Mutating a nanobody against an Actinoallomurus STAS domain protein

A tyrosine on a loop stood out as the only aromatic residue in a site otherwise made largely of small, aliphatic and acidic ones. The site, which also took in a strand and a helix, belonged to a STAS domain-containing protein from Actinoallomurus, and the binder was a nanobody. All structures here were computed, as was every verdict on whether a mutation helped binding, hurt it or left it alone; nothing was measured.

Target sequence: MVKDLDVDVTDVSGPIAVLTVKGELNLYTSGGFRTAVRGAGGHGHPHLILDVSGVPFCDSSGLSALIMLHRWAGEAGGSFTLAAVPDRMARLLQMSGVDQTIPIQPTVREALERHPHRGDRTSAPQG

Starting nanobody: EVQLAESGGGLVEPGGSLRLSCAASGRFLRVLFFGWGRQAPGKQRELVATIDESGNTNYVDSVKGRFTISRDNAKNTVYLQMNSLKPEDTAVYYCNALMLLPRNRFKLSWGQGTQVTVSS

Predicted starting complex, target first:
Amino acid sequence: MVKDLDVDVTDVSGPIAVLTVKGELNLYTSGGFRTAVRGAGGHGHPHLILDVSGVPFCDSSGLSALIMLHRWAGEAGGSFTLAAVPDRMARLLQMSGVDQTIPIQPTVREALERHPHRGDRTSAPQG
Amino acid sequence: EVQLAESGGGLVEPGGSLRLSCAASGRFLRVLFFGWGRQAPGKQRELVATIDESGNTNYVDSVKGRFTISRDNAKNTVYLQMNSLKPEDTAVYYCNALMLLPRNRFKLSWGQGTQVTVSS
Repeated sequence: MVKDLDVDVTDVSGPIAVLTVKGELNLYTSGGFRTAVRGAGGHGHPHLILDVSGVPFCDSSGLSALIMLHRWAGEAGGSFTLAAVPDRMARLLQMSGVDQTIPIQPTVREALERHPHRGDRTSAPQG
Repeated sequence: EVQLAESGGGLVEPGGSLRLSCAASGRFLRVLFFGWGRQAPGKQRELVATIDESGNTNYVDSVKGRFTISRDNAKNTVYLQMNSLKPEDTAVYYCNALMLLPRNRFKLSWGQGTQVTVSS
């Protein structure tokens, strides 16, 4: 049985949202994962920090989803950063070279502290 | 906190039809999309069809023209009309749903599945 996936907005700092992901990133969850992250990022928070400490497994479909989200965020004028990457996932990111493309920070706190847009104001959406 | 309940599976002859249903219940604000996946014995699960809130649909090529996904937003229910069934459609069919929960939470859930068997 394929396990559930949760994506929650757990912190907001101006134009930056912290999203906490729990569950595996694989062929069965990657579509829903992409939709959830895009939905969370579409509420005036173009800069996304993904706390992936709760992601015990990521395969090639999961990697694809991360790459697509990073591209999507950049095209929308925002950014996409991973934080708290578990060791197994970090090795996959390194071996695939994705760590050279997607910014990675050791913790959510460091991702926020080092963010170029910390302290910026949130843009209000226009109809 | 959320549940998905599939129904409508069964045994059918090649060329026959079945209609699957899946109802979402629990504490959620709305269902952003529904989907159907299937898993044949010894195979990996594959996504079959999806439908978003606006009614936009997507299908895998092997079912295009034979299967139709639809949703009833008032009942939080998704349907899969399966026509011209073939033995290769034999599988457990699973509903999935991406739900928006209170306080900006998103949950992707899968149902327990319903068996479809196409056999002469």

Residues were numbered sequentially along each chain, without an antibody numbering scheme. In the starting model, the binder's CDR3 lay alongside the target strand, with Asn104, Phe106 and Leu108 making backbone hydrogen bonds to target Val9, Val7 and Leu5, respectively. Framework residues Arg45 and Trp110 met the target's loop tyrosine, Tyr28. Each round mutated the best design so far, called the parent, and was judged against it.

Round 1 tried L108Y in CDR3, where the leucine rested against target Leu5 and Thr29. The mutation was predicted to be severely damaging. The variant could not be placed on the target with confidence, so it had no new contacts to examine. A tyrosine ring is longer, stiffer and more polar than leucine, and it probably fitted poorly beside the paired backbones.

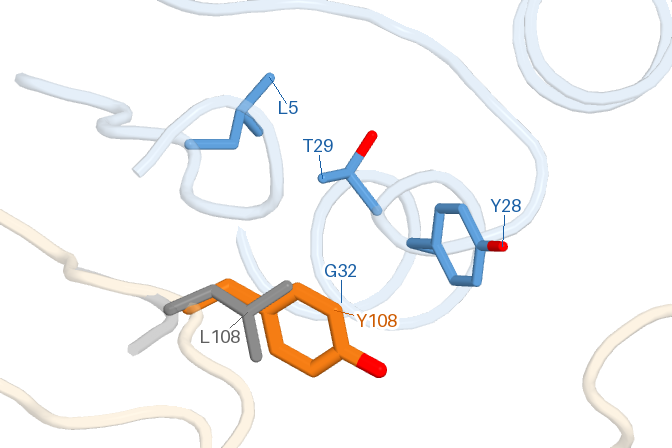
L108Y near target Leu5, Tyr28 and Thr29, with the old side chain gray, the new one orange and target residues blue. Dashes in these pictures mark polar contacts in a single prediction; the description keeps to bonds found in a majority of the models.

Round 2 combined F106Y+L108R. Binder Phe106 touched Val7 on the target strand and Ala36, Gly39 and Ala40 on the helix, while Leu108 lay against target Leu5 and Thr29. The pair scored far below the parent, and no reliable complex emerged. Both mutations brought polar groups into largely nonpolar surroundings, but neither could be singled out as the cause.

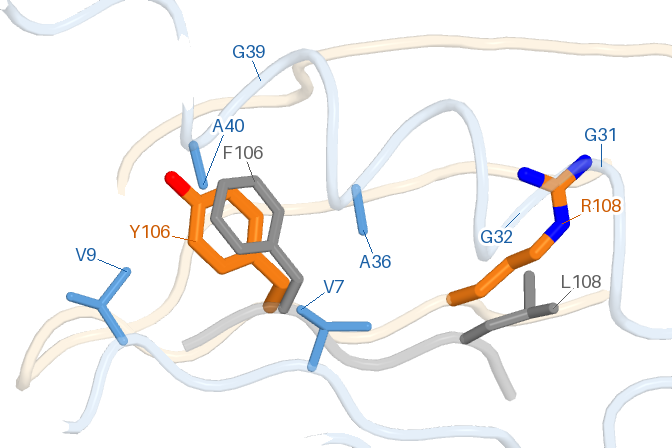
F106Y+L108R with target Val7, Gly32, Ala36, Gly39 and Ala40.

Round 3 made L98G, at a CDR3 leucine that leaned on Thr35 and Ala36 of the target helix. This variant was predicted to bind far worse, and its position on the target became uncertain. Glycine removes the side chain and frees the backbone, so lost packing and a looser CDR3 were both plausible causes.

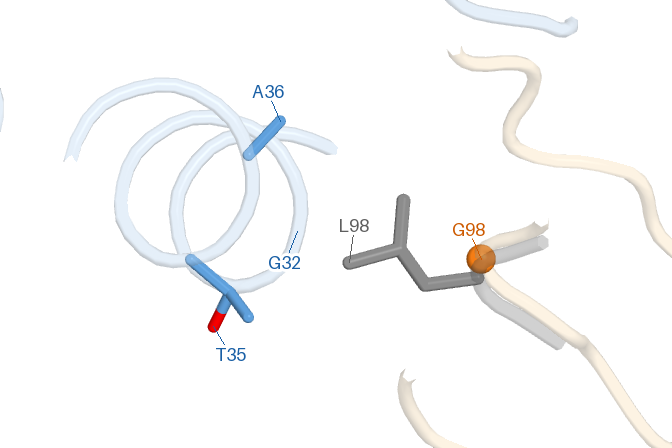
L98G beside target Gly32, Thr35 and Ala36.

Round 4 changed the same leucine, again facing target Thr35 and Ala36, with L98N. It ranked far lower than the parent and gave no trustworthy binding arrangement. Asparagine is close to leucine in size but polar, so the two rounds together suggested that this patch of helix needed nonpolar bulk against it.

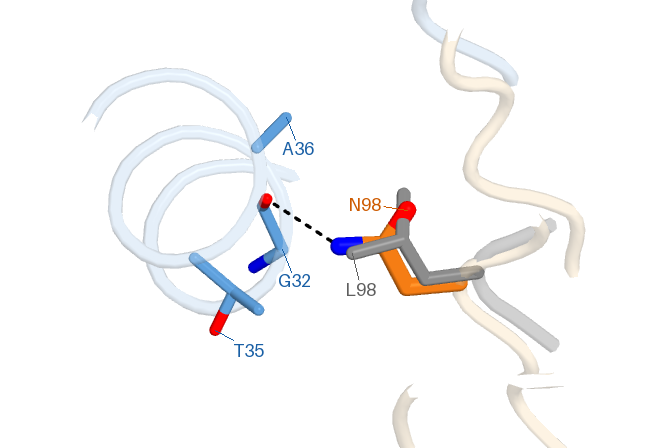
L98N beside target Gly32, Thr35 and Ala36.

Round 5 introduced K107R in CDR3. The lysine lay against target Asp4 and formed salt bridges with both Asp4 and Asp6. The mutation was predicted to boost binding, and the variant became the parent. Arg107 packed against both aspartates, although it bridged only to Asp6. Its broad guanidinium group may have covered this acidic stretch better while preserving the positive charge.

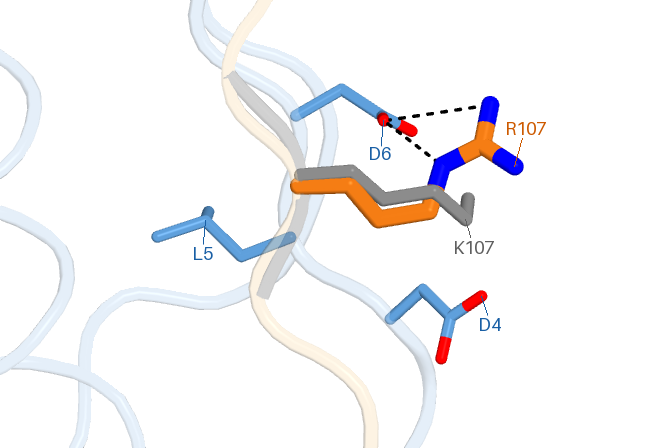
K107R with target Asp4, Leu5 and Asp6.

Round 6 moved to CDR1 with F33L, where the phenylalanine touched target Gly32 and Thr35. The mutation was predicted to be tolerated, ranking about level with the parent, which was kept. Leu33 made no persistent contact with the target. The ring's contacts therefore seemed to contribute little: a residue can sit at an interface without doing much to hold it together.

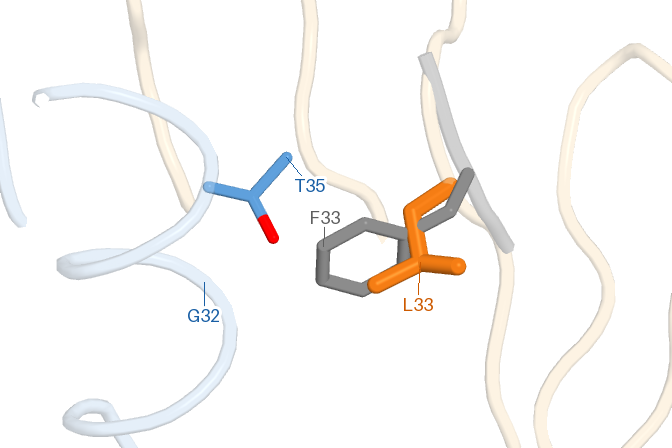
F33L near target Gly32 and Thr35.

Round 7 tested P102S, at a CDR3 proline with no lasting target contact. The variant scored above the parent and replaced it. Ser102 did not engage the target either, but binder Arg107 gained a salt bridge with target Asp4. Proline restricts the backbone, so removing it may have let the loop settle more favorably, an indirect effect that the contacts could not establish.

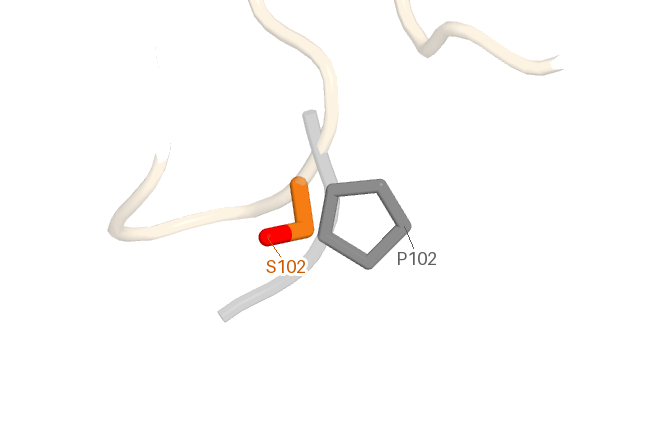
P102S, with no target residue close enough to be drawn.

Round 8 made S109N, at a CDR3 serine that hydrogen-bonded to target Asp4. The mutation was predicted to diminish binding and was dropped. Asn109 still bonded to that aspartate, and binder Phe106 even regained a contact with target Val7 that the parent lacked. The contacts did not explain the decline.

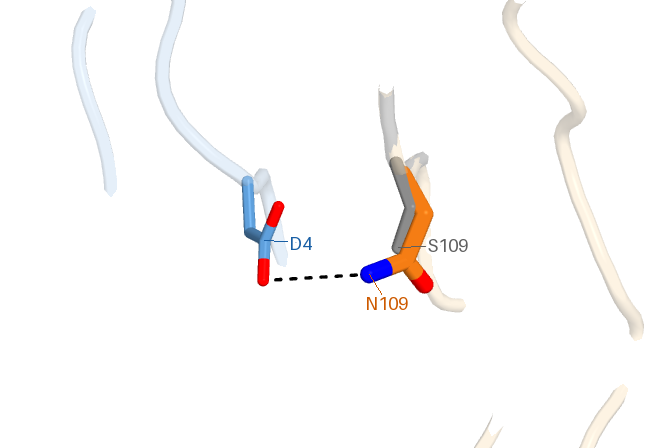
S109N beside target Asp4.

Round 9 tried L108N. In this parent, the leucine paired its backbone with target Leu5 and touched Thr29 and Gly32. The variant ranked far lower, with no dependable placement on the target. Asparagine could in principle make the same backbone bond, so the loss pointed to the side chain, whose amide was probably a poor substitute for leucine's nonpolar surface.

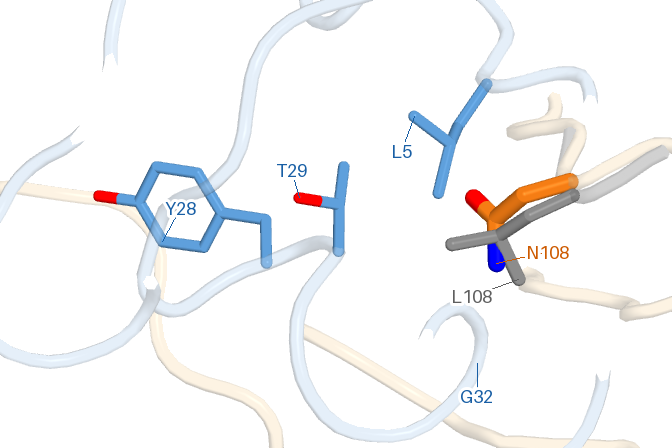
L108N laid onto the parent's pose, with target Leu5, Tyr28, Thr29 and Gly32.

Round 10 introduced F106W. The phenylalanine bonded through its backbone to target Val7 and lay on Ala36, Gly39 and Ala40. The mutation was predicted to be advantageous and was carried forward. Trp106 kept those contacts and also packed against target Val7, Val9 and His43, while binder Arg105 gained a salt bridge to target Asp8. Glycine and alanine leave a low, open surface on a helix, and the larger ring probably covered it more fully while reaching across to the strand.

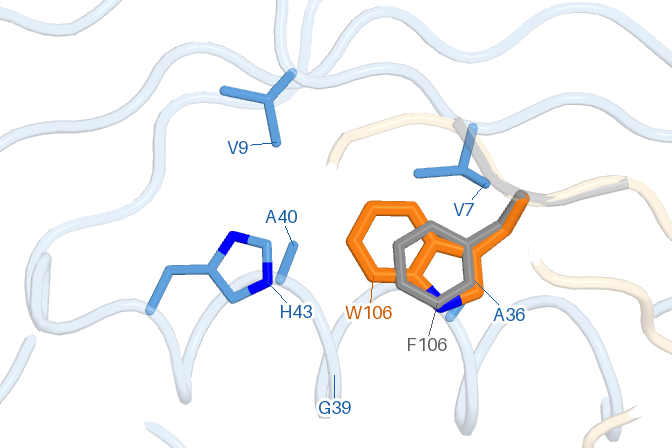
F106W among target Val7, Val9, Ala36, Gly39, Ala40 and His43.

Round 11 applied W106V to the tryptophan that now spanned the target's strand and helix. The variant was predicted to bind far worse, and no convincing complex was found. Valine is nonpolar and suits strands, but it was probably too short to cover the same surface.

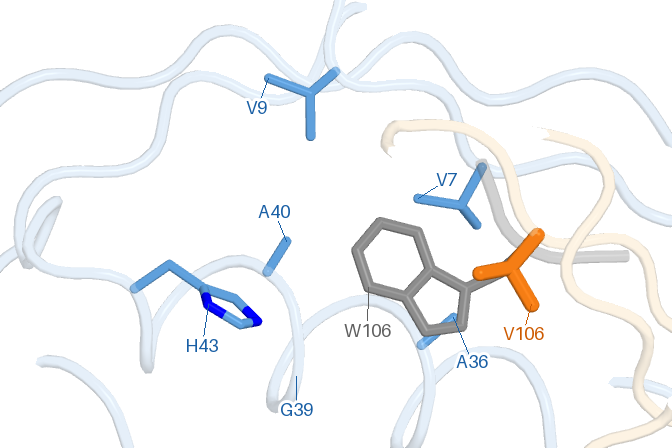
W106V among target Val7, Val9, Ala36, Gly39, Ala40 and His43.

Round 12 tested R107I. The arginine touched target Asp4 and Asp6 and, in this parent, bridged to Asp6. The variant scored far below the parent. Ile107 kept only packing against Asp6. Binder Arg105 switched its salt bridge from target Asp8 to Asp6, and binder Trp110 lost touch with target Val2. The acidic stretch apparently needed a positive charge at binder position 107, and borrowing a neighbor's did not compensate.

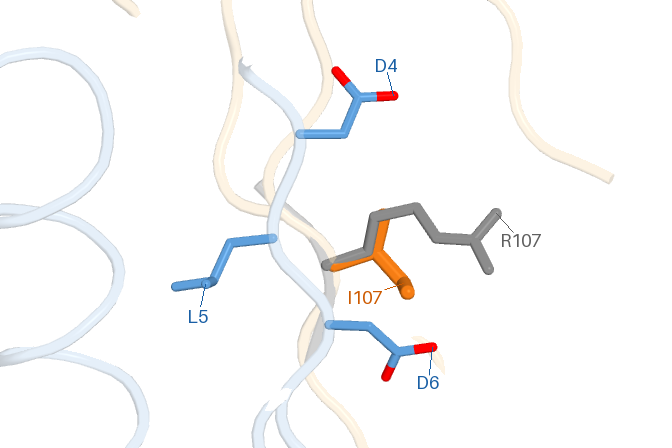
R107I with target Asp4, Leu5 and Asp6.

Round 13 combined F33S+R103K. Binder Phe33 then rested on target Gly31 and Gly32, while Arg103 in CDR3 only grazed target His43. The pair ranked higher and became the parent. Neither Ser33 nor Lys103 held a consistent contact with the target, so the contacts offered no explanation for the gain. Neither mutation was tried alone, and the credit could not be divided.

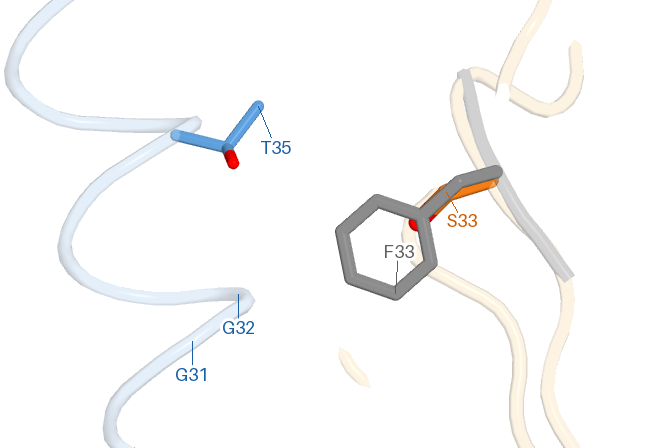
F33S near target Gly31, Gly32 and Thr35.

Round 14 made W106V in the new parent, where the tryptophan touched target Val7, Ala36, Gly39 and Ala40. The mutation was predicted to diminish binding sharply. This time the complex could be inspected: Val106 kept the backbone bond to target Val7 but packed only against Ala36. This supported the idea that backbone pairing was not enough without a side chain covering the helix.

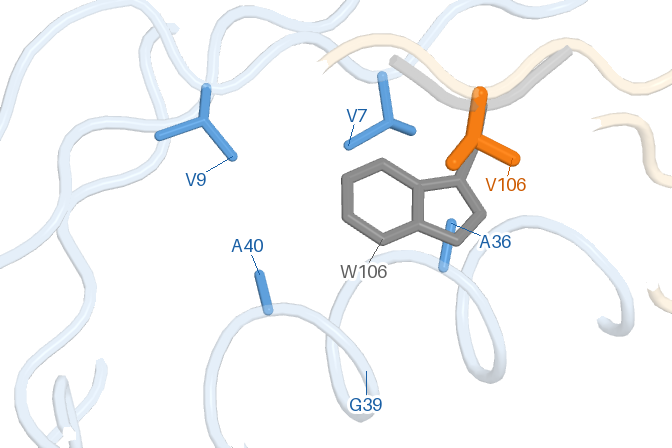
W106V with target Val7, Val9, Ala36, Gly39 and Ala40.

Round 15 tried W106N, starting from the same tryptophan contacts with strand and helix. The variant ranked lower, though the drop was less severe than with valine. Asn106 kept the backbone pairing, added hydrogen bonds to the target's Val7 backbone and to Asp8, and touched Val7 and Ala36. Elsewhere, binder Leu98 gained contact with target Ala36, and binder Arg107 stopped packing against target Asp6. The added bonds may have partly offset leaving target Gly39 and Ala40 uncovered.

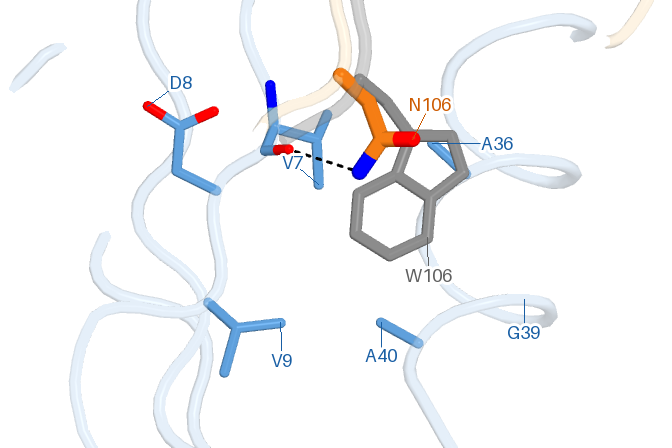
W106N with target Val7, Asp8, Ala36, Gly39 and Ala40.

Round 16 introduced R105I, at a CDR3 arginine that lay against target Asp8 and formed a salt bridge with it. The variant was predicted to bind worse. Ile105 still touched the aspartate but could not pair with its charge, which was the likely cost.

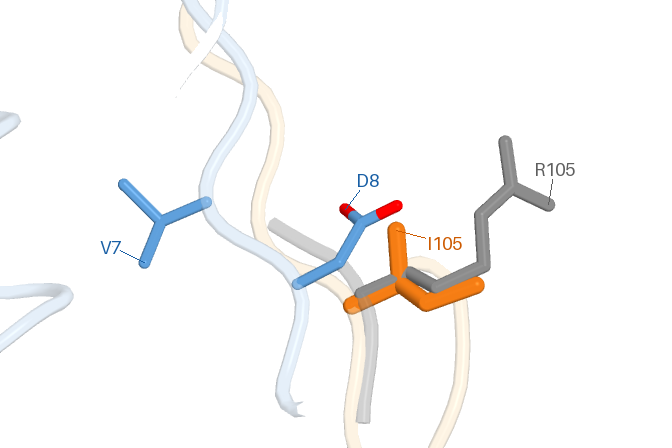
R105I beside target Val7 and Asp8.

Round 17 combined L101P+L108R in CDR3. Leu101 only brushed target Asp6, whereas Leu108 paired with the backbone of target Leu5 and touched Thr29. Together the mutations were predicted to be highly damaging, leaving no credible placement on the target. Proline may have distorted the loop, and arginine may have fared like the single replacements of Leu108, but this round could not separate the two effects.

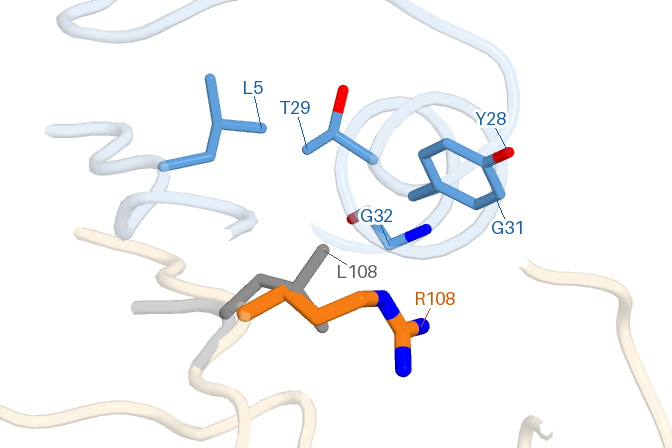
L108R laid onto the parent's pose, with target Leu5, Tyr28, Thr29 and Gly32.

The best design overall was the one from round 13, carrying F33S+P102S+R103K+F106W+K107R. It ranked far higher than the starting nanobody, and its interface was predicted with confidence.

Final nanobody: EVQLAESGGGLVEPGGSLRLSCAASGRFLRVLSFGWGRQAPGKQRELVATIDESGNTNYVDSVKGRFTISRDNAKNTVYLQMNSLKPEDTAVYYCNALMLLSKNRWRLSWGQGTQVTVSS

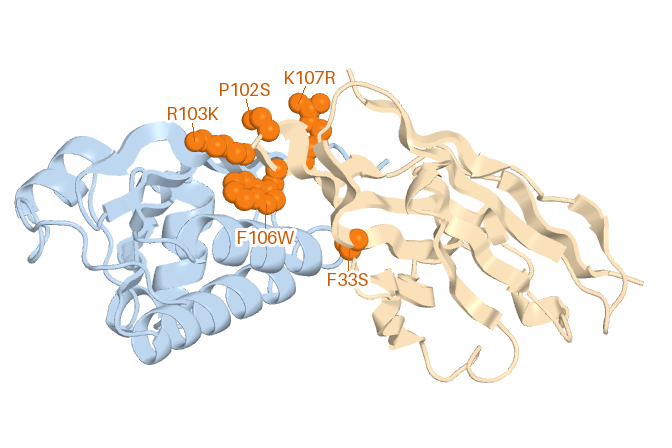
The final complex, with the target pale blue, the binder pale orange and side chains that differ from the start as orange spheres.

Against this target, the predictions favored a CDR3 that ran alongside the strand, with binder positions 104, 106 and 108 pairing their backbones with target Val9, Val7 and Leu5. Side chains along a strand point to alternate faces, and here the two faces called for different chemistry. One favored positive charge, with binder Arg105 facing target Asp8 and binder Arg107 facing target Asp4 and Asp6. The other favored nonpolar packing: a broad aromatic ring at binder position 106, tryptophan being the best tried, over target Ala36, Gly39 and Ala40, and leucine at 108 beside target Thr29.

Around that core, the predictions favored keeping binder Leu98 against the helix and Ser109 near target Asp4. Framework Arg45 and Trp110 held target Tyr28 in the final model, although neither was mutated to test its importance. Binder positions 33, 102 and 103 had room for change. The choices to avoid, by these predictions, were small side chains at 106, isoleucine in place of the charge at 105 or 107, glycine or asparagine at 98, asparagine at 109, and bulkier or polar replacements at 108.